The target was ribonuclease H from Pseudomonadota: MARPVEIFTDGACKGNPGPGGWGALLRFGAHEKELKGGEPDTTNNRMELMAVIQSLEALTRPCAVELTVDSRYVRDGVERWMPRWKRNGWLTRERKPVKNKDLWERLDQAMTGHQIRWNWIKGHSGHAENERADQLANQGIPRSRSRG

The starting design was a 79-residue minibinder: QSEEEDEEEFFKQIMLSEQQKEYKDMSDEEVKRKFFKSFDEFRKTSKSEESKVIAKLSDKQYEELYKEFMELRRRRRRR

Predicted structure:
């Protein structure tokens, strides 16, 4: 079995909606890379999705991936909702576009080609790598412009 | 494929991804110039583990990496 790239992600948001950030730790053997970013007007769920998307997009060739995520929203999407949405064109029962369709489609594309083993965890579970991802997410949150 | 080669590929992927973001809005001519200027920077500094891996590439190997970069850029823009 090929050595996996280990990925740990988290999102954060001040308010919902509000300024938000996302963070990820990528590890391959003894080597680590930290990713982070943010948006001024977003939601926690979007930042949790963005962290996963950005991590997978960082991999430009097919990889074996172990992806640790602290998000029930991402879990439910990946395990339950996306199979139906991909079949029906990303529509709700009322035949409206699903919430966050743009990011779900991007996630689907980013997952393509990789062999992903998902590891869903509960927040504050004592996982040091996800605590670092949380720190990166908070670092990614844009500052409010202050009056000079 | 050796462990050393796998590590090299990991760092190459990360570098390509970071440069895709950095050069997103540039013309192809400017991208080419910056991509090869980055090679000179990697060879001069060699301060990070990523820099050291990239600095060891031959000119030919780096040109092949540039071709891979441009192909990925073309695919991502064509939606």
């Amino acid at each position: 079995m090929a050595r996996p790239v280990e990925i740990f992600t988290d999102g954060a948001c001040k308010g919902n909606p509000g300024p938000g950030g996302w963070g990820a730790l990528l590890r391959f053997g003894a080597h680590e890379k930290e990713l982070k970013g943010g948006e001024p007007d977003t939601t926690n769920n979007r930042m949790e999705l963005m962290a996963v998307i950005q991590s997978l997009e960082a991999l430009t060739r097919p990889c074996a991936v172990e992806l640790t995520v602290d998000s029930r929203y991402v879990r439910d999407g990946v395990e339950r909702w996306m199979p139906r949405w991909k079949r029906n064109g990303w529509l709700t029962r009322e035949r409206k576009p699903v919430k966050n369709k743009d990011l779900w489609e991007r996630l689907d594309q980013a997952m393509t080609g990789h062999q992903i083993r998902w590891n869903w965890i509960k927040g504050h579970s004592g996982h040091a790598e996800n605590e670092r991802a949380d720190q990166l997410a908070n670092q990614g949150i844009p500052r409010s412009r202050s009056r000079g | 494929q050796s462990e050393e080669e796998d590590e090299e590929e990991f760092f190459k992927q990360i570098m390509l991804s970071e440069q895709q973001k950095e050069y997103k809005d540039m013309s192809d001519e400017e991208v080419k110039r910056k991509f090869f200027k980055s090679f000179d920077e990697f060879r001069k500094t060699s301060k990070s583990e990523e820099s050291k891996v990239i600095a060891k590439l031959s000119d030919k190997q780096y040109e092949e990496l540039y071709k891979e970069f441009m192909e990925l850029r073309r695919r991502r823009r064509r939606r």

The site examined on the target spanned helices (Gln54, Glu57, Ala58, Gln109, Ala110), strands (Val5, Trp22, Leu26, Phe28, His31, Lys33, Leu35) and loops (Arg3, Gly29, Ala30, Leu59, Thr60, Arg61, Cys63). The starting design could not be placed reliably on the target. All structures and binding effects described here were predicted by computation, not measured.

## Step 1: Q13E

Gln13, in the binder's first helix, was replaced with glutamate; with the pose uncertain, it had no assignable contacts. The replacement ranked worse and was dropped. The pose remained unresolved, so no contact could explain the cost of exchanging an amide for an acid.

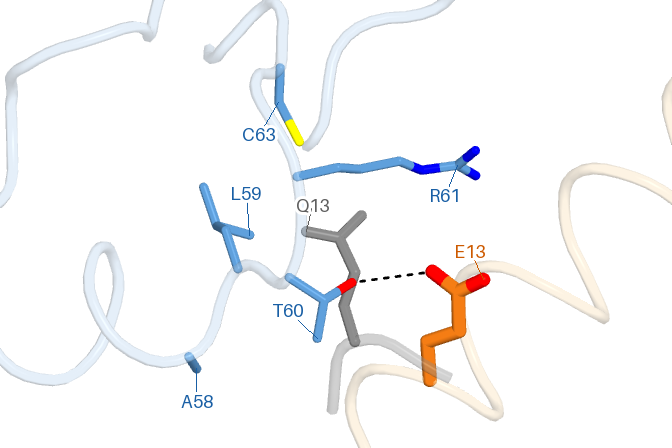
Q13E near target residues Leu59, Thr60 and Arg61, with the old side chain in gray, the new one in orange and the target's residues in blue. The close-ups each come from a single predicted structure, whose polar contacts are dashed; the description keeps to bonds found in a majority of the models.

## Step 2: E9D

Glu9, also in the first helix and also without assignable contacts, was shortened to aspartate. This was predicted to be beneficial and was carried forward. The binder now took a definable position, with Asp9 forming a salt bridge to target Arg61. Since the charge was unchanged, the gain probably came from the shorter, less flexible side chain.

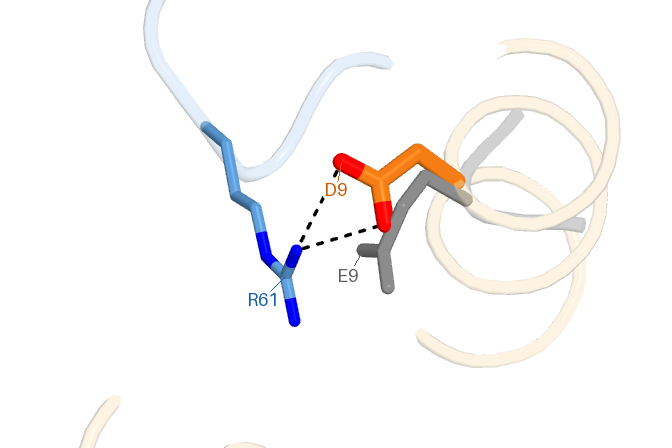
E9D and target Arg61.

## Step 3: F11L

Binder Phe11, in the first helix, lay against target His31. Replacing it with leucine was predicted to boost binding greatly, and the new sequence became the best design so far. Leu11 kept the His31 contact, while binder Phe10 gained one with the same histidine and binder Glu7 formed a salt bridge to target Arg3. Removing the bulky ring may have let this stretch of helix settle against the target.

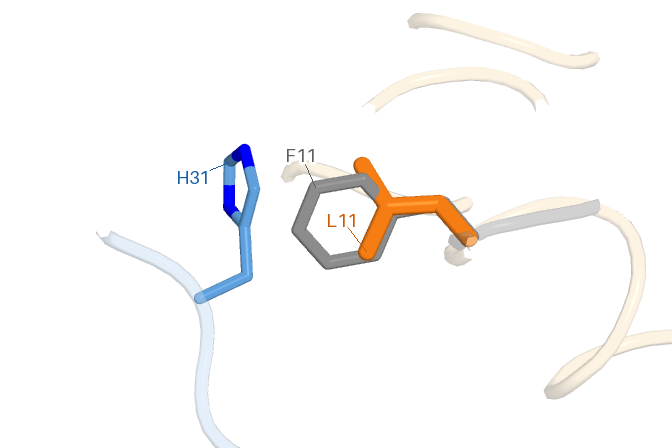
F11L and target His31.

## Step 4: Q13S

In the best design so far, binder Gln13 rested against target Leu59 and Arg61 and hydrogen-bonded to the backbone of Thr60 and Arg61. Serine in its place was computed to be unfavorable and was not kept. Ser13 still met Leu59 and the Thr60 backbone, and added contact and a further hydrogen bond with Thr60, but it lost Arg61 entirely. Glutamine's longer reach and hydrogen-donating amide probably suited this loop better.

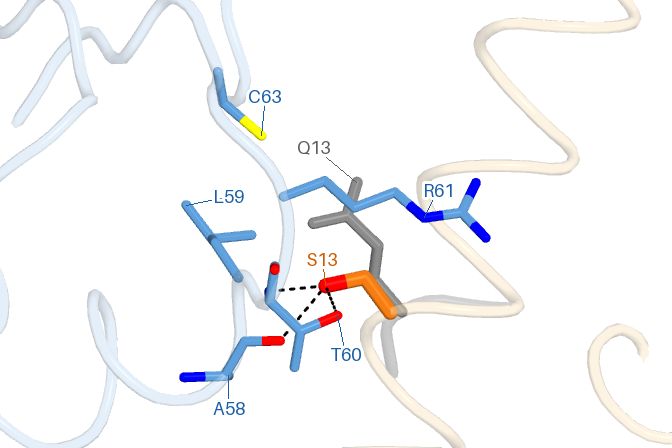
Q13S beside the target loop containing Leu59, Thr60 and Arg61.

## Step 5: K12I

Lys12, in the binder's first helix, had no lasting contact with the target. An isoleucine there ranked better and joined E9D and F11L in the best design so far. Ile12 only grazed target Arg61, but binder Asp9 now lay against that arginine as well as pairing with its charge. The benefit may have been indirect, through removing a positive charge near Arg61 or steadying the neighboring side chains.

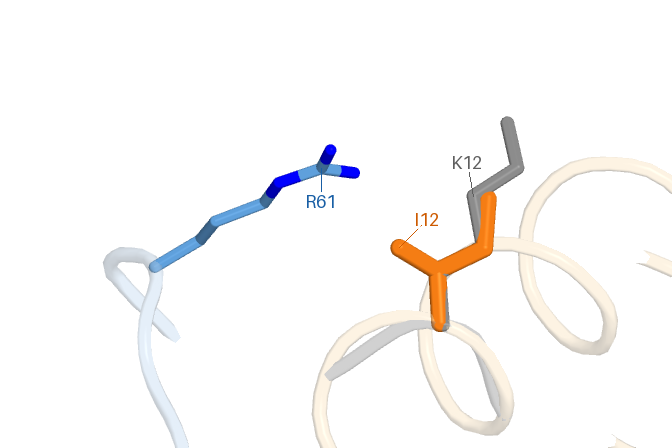
K12I and target Arg61.

## Step 6: D9S

Binder Asp9, with its close contact and salt bridge to target Arg61, was changed to serine. The predicted effect was neutral, and aspartate stayed. Ser9 hydrogen-bonded to Arg61, while the salt bridge from binder Glu7 to target Arg3 disappeared. A short polar side chain apparently could serve here without a negative charge.

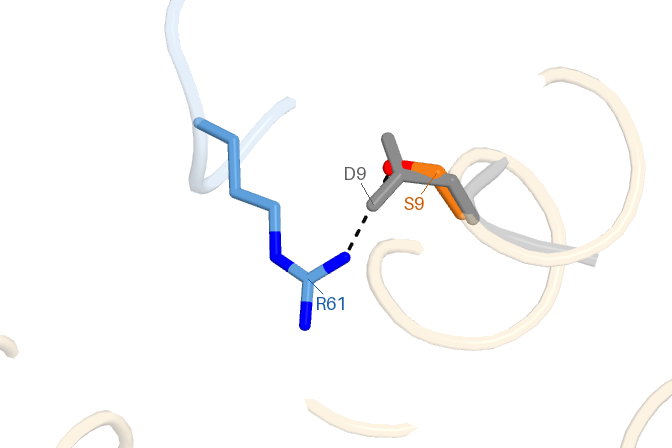
D9S and target Arg61.

## Step 7: L16F

Leu16, further along the binder's first helix, sat against target Thr60. Phenylalanine was predicted to diminish binding sharply, so leucine remained. Despite being larger, Phe16 made only glancing contact with Thr60. A rigid, flat ring probably could not fit around the threonine as the branched aliphatic side chain had.

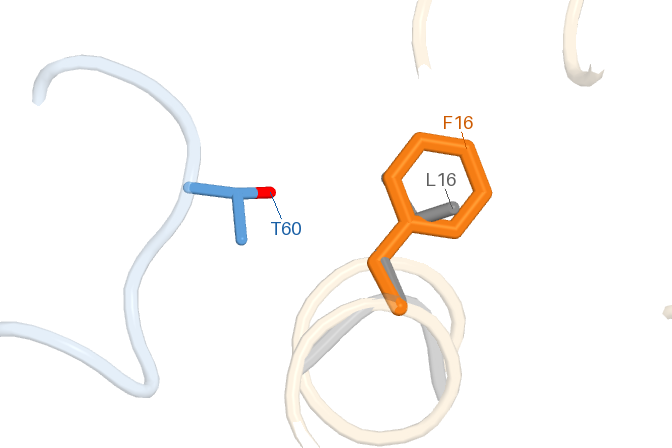
L16F and target Thr60.

## Step 8: I12F

Binder Ile12, in marginal contact with target Arg61, was enlarged to phenylalanine. The design ranked far worse and was set aside. Phe12 engaged Arg61 no more closely, and the hydrogen bond from binder Glu49, in the third helix, to target His31 was lost. That remote loss suggested the ring had shifted the binder's helices or its seating. Hydrophobicity alone was evidently not enough at this position.

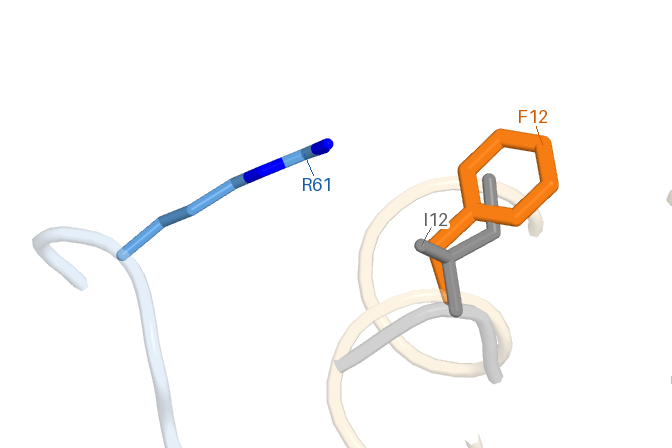
I12F and target Arg61.

## Step 9: R76W

Arg76, in the binder's fourth helix, lay along target Glu57 and hydrogen-bonded to its backbone. Its replacement with tryptophan was predicted to be deleterious and was discarded. Trp76 merely brushed Glu57 and made no hydrogen bond to it. Arginine's long, flexible chain was probably better able to deliver a donor to that backbone, and its charge complemented the glutamate.

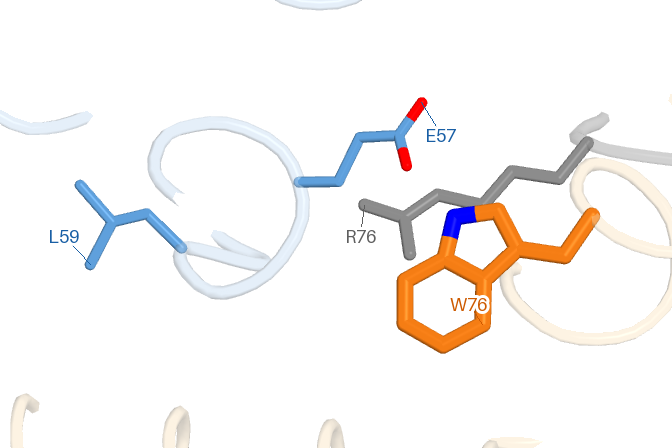
R76W with target Glu57 and Leu59.

## Step 10: D9W

Tryptophan was tried in place of binder Asp9, the salt-bridge partner of target Arg61. This was computed to be strongly unfavorable, and Asp9 was retained. Trp9 leaned on Arg61 without a salt bridge, while binder Phe10 lost target Leu59 and binder Gln13 no longer rested against Arg61. Because serine had been tolerated, bulk was a likelier cause than the missing charge.

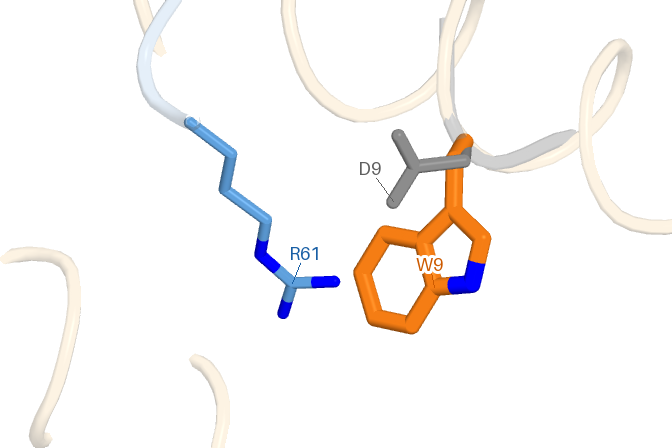
D9W and target Arg61.

## Step 11: L65Y

Binder Leu65, in the fourth helix, only skimmed target Arg61. With tyrosine there, the design ranked worse, and the replacement went no further. Yet Tyr65 made fuller contact with Arg61, and binder Phe10 gained contact with target Lys33. These additions did not explain the result; the larger polar ring may have fitted less well within the binder itself.

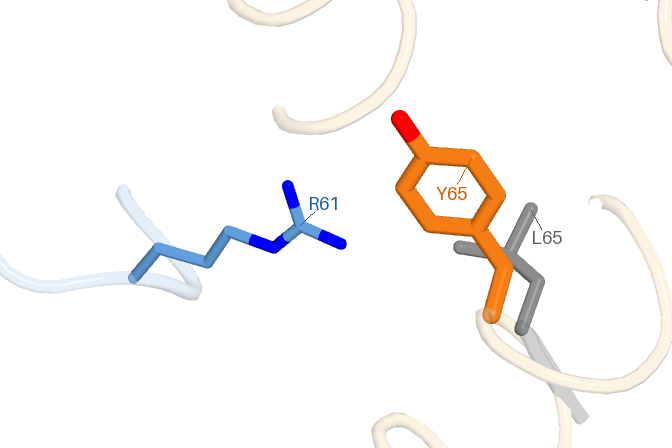
L65Y and target Arg61.

## Step 12: R79Y

Arg79, at the binder's flexible-looking C-terminal end, formed a salt bridge with target Glu57 and touched target Gln109. Exchanging it for tyrosine left predicted binding essentially unchanged, and the best design so far stood. Tyr79 gave up the salt bridge but lay against target Arg106 and Gln109. Either the new contact offset the loss, or this terminal position contributed little.

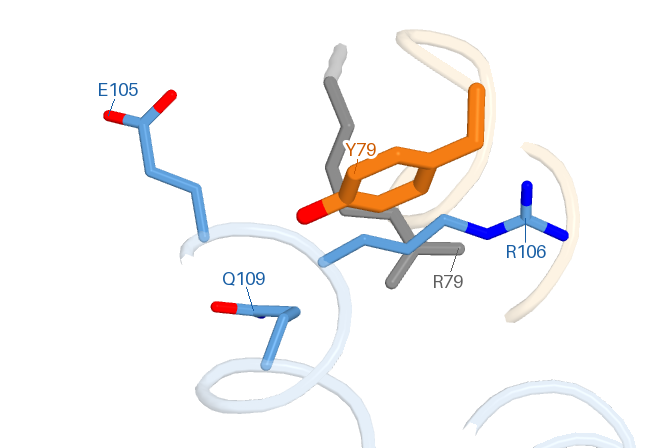
R79Y with target Glu105, Arg106 and Gln109, the old binder laid onto the new pose.

## Step 13: E18M

Glu18, in the binder's first helix, had no persistent partner on the target and was replaced with methionine. This was predicted to be neutral and was not adopted. Met18 found no partner either. Target Lys33 gained a contact with binder Phe10 and a salt bridge with binder Glu49, without a net benefit. Position 18 seemed to lie outside the working interface.

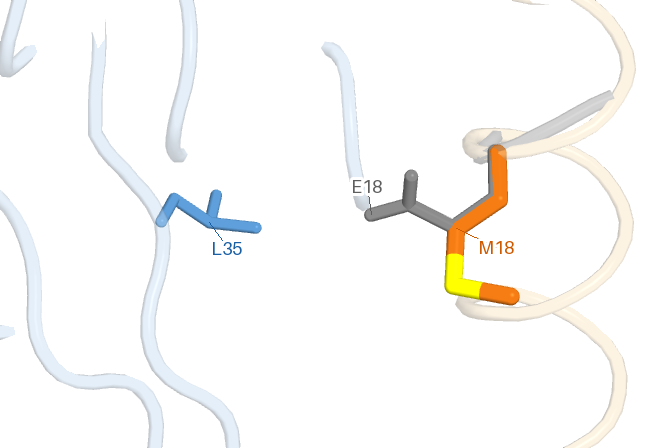
E18M and target Leu35.

## Step 14: R76H

Binder Arg76, which contacted target Glu57 and bonded to its backbone, was next changed to histidine. The computed effect was unfavorable, so arginine stayed. His76 kept no regular contact with the target. Like tryptophan, histidine can donate a hydrogen bond, but neither ring appeared to have the reach and flexibility to make this one.

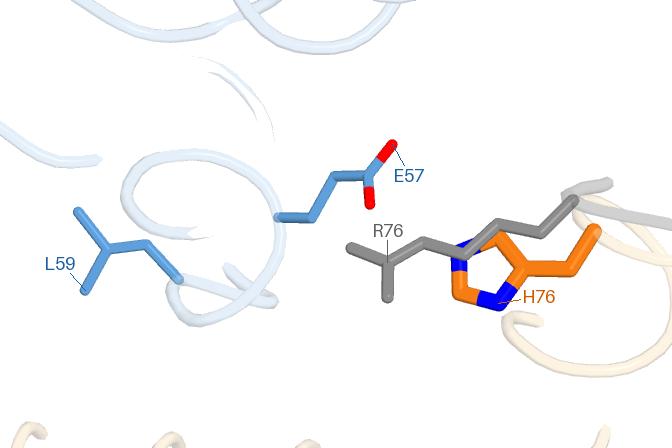
R76H with target Glu57 and Leu59.

## Step 15: D9K

Lysine replaced binder Asp9, reversing the charge that paired with target Arg61. The replacement was predicted to be highly deleterious and was rejected. Lys9 made only slight contact with Arg61, and binder Phe10 again lost target Leu59. Charge repulsion and extra length probably both counted, consistent with aspartate and serine having fared better than the longer residues tried here.

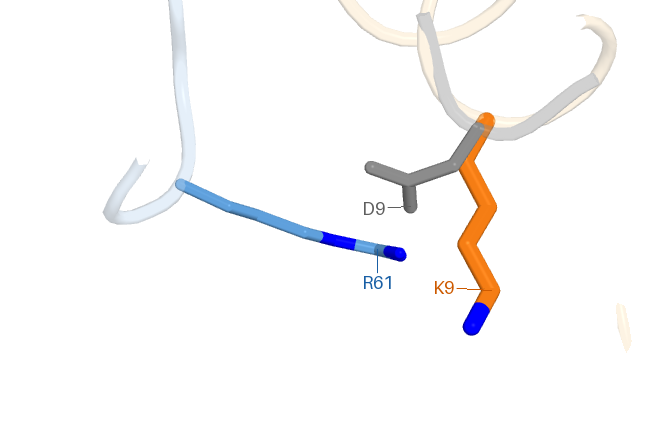
D9K and target Arg61.

## Step 16: E68D

From the binder's fourth helix, Glu68 lay against target Arg61 and formed a salt bridge with it. Shortening it to aspartate was predicted to diminish binding, and glutamate was kept. Asp68 no longer held any target contact, and binder Asp9 lost its close fit against Arg61. The same shortening that had helped at position 9 apparently left this acid out of reach, and Glu68 may also have helped position the arginine.

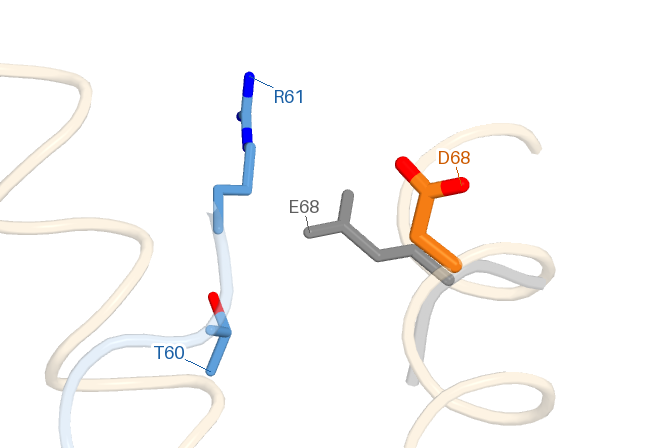
E68D with target Thr60 and Arg61.

## Step 17: Q13W

Binder Gln13, nestled against target Leu59 and Arg61 and bonded to the backbone of Thr60 and Arg61, was replaced with tryptophan. This design ranked far worse and was abandoned. It could no longer be placed on the target with confidence, so new contacts could not be assigned. The large ring probably neither fitted the loop nor reproduced the amide's hydrogen bonds.

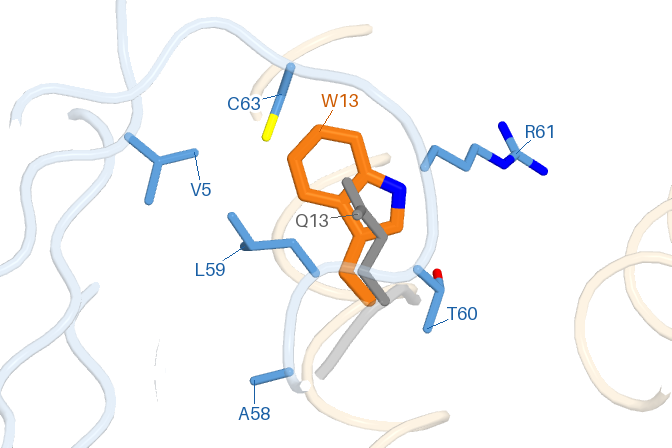
Q13W among target Val5, Leu59, Thr60, Arg61 and Cys63.

## Step 18: L72S

Leu72, in the binder's fourth helix, rested on target Thr60. Serine at this position was computed to be very unfavorable, and leucine remained. Ser72 had no stable target contact, and binder Arg76, a turn further on, no longer lay along target Glu57. Leucine likely both covered Thr60 and supported this part of the helix, which a small polar residue would do poorly.

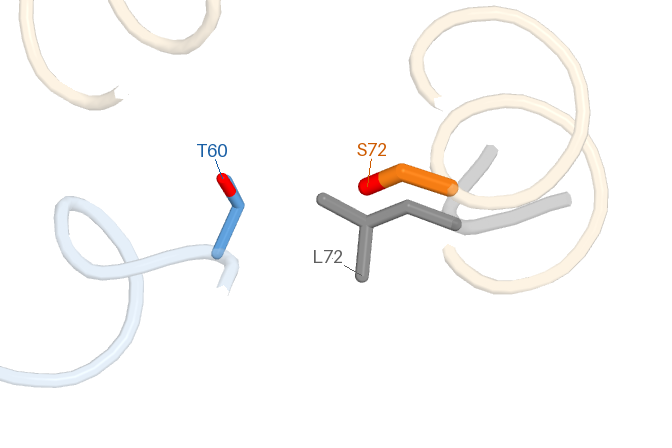
L72S and target Thr60.

## Step 19: E7R

Glu7, early in the binder's first helix, formed a salt bridge with target Arg3 and touched target Phe28 and His31. Arginine in its place was predicted to diminish binding severely and was not carried forward. Arg7 retained only His31, and binder Glu49 lost its hydrogen bond to that histidine. Since the Arg3 bridge had vanished without net cost in step 6, repulsion from Arg3 or the poorer fit probably mattered more than the missing bridge alone.

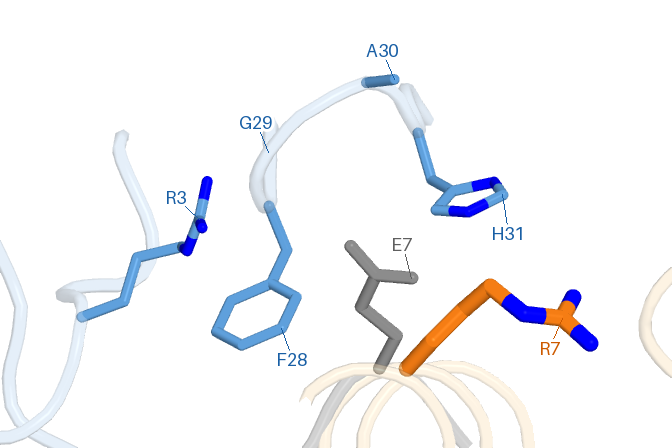
E7R with target Arg3, Phe28 and His31.

## The final design

The best design overall was E9D+F11L+K12I: QSEEEDEEDFLIQIMLSEQQKEYKDMSDEEVKRKFFKSFDEFRKTSKSEESKVIAKLSDKQYEELYKEFMELRRRRRRR

It ranked far better than the starting design, and its interface was predicted with confidence. All of its replacements lay in the first helix, with F11L giving the largest predicted gain.

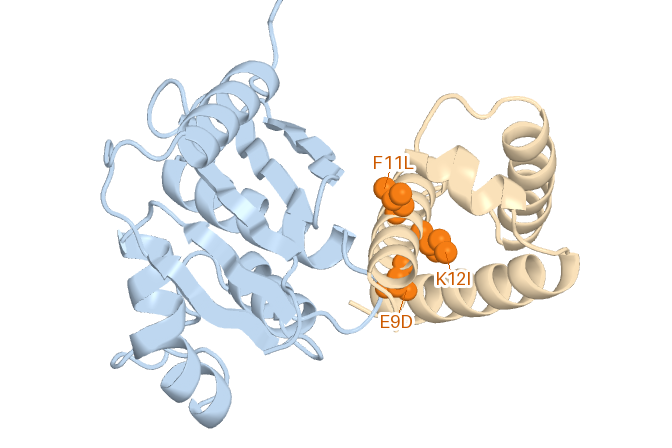
The final complex, with the target in pale blue, the binder in pale orange and the side chains that differ from the start as orange spheres.

## What the predictions favored

The binder's first and fourth helices carried most of the modelled interface, converging on the target loop from Leu59 to Arg61. Around target Arg61, the predictions favored a short polar residue at binder position 9 (aspartate, or serine), a glutamate long enough to reach from 68, and isoleucine over lysine or phenylalanine at 12. They favored glutamine at binder position 13 for hydrogen bonds to the loop backbone, leucines at 16 and 72 against target Thr60, and arginine at 76 to reach target Glu57.

On the strand side, they favored leucine over phenylalanine at binder position 11, beside target His31, and glutamate over arginine at 7, facing target Arg3. Binder Phe10 lay across target Val5, Leu26, Phe28, His31 and Leu59, and looked like a hydrophobic anchor, although it was never varied. Also untested were the binder-to-target contacts of Asp6 with Phe28, Ile14 with Lys33, Ser17 with Ala58, Lys21 with Gln54 and Glu49 with His31. Binder positions 18 and 79 tolerated the replacements tried.

The predictions argued against aromatic rings at binder positions 9, 11, 12, 13, 16, 65 and 76, against positive charges at 7, 9 and 12, and against shortening the side chains at 13, 68 and 72. Added contacts alone did not improve predicted binding; side chains whose length and shape matched the available space appeared to matter more.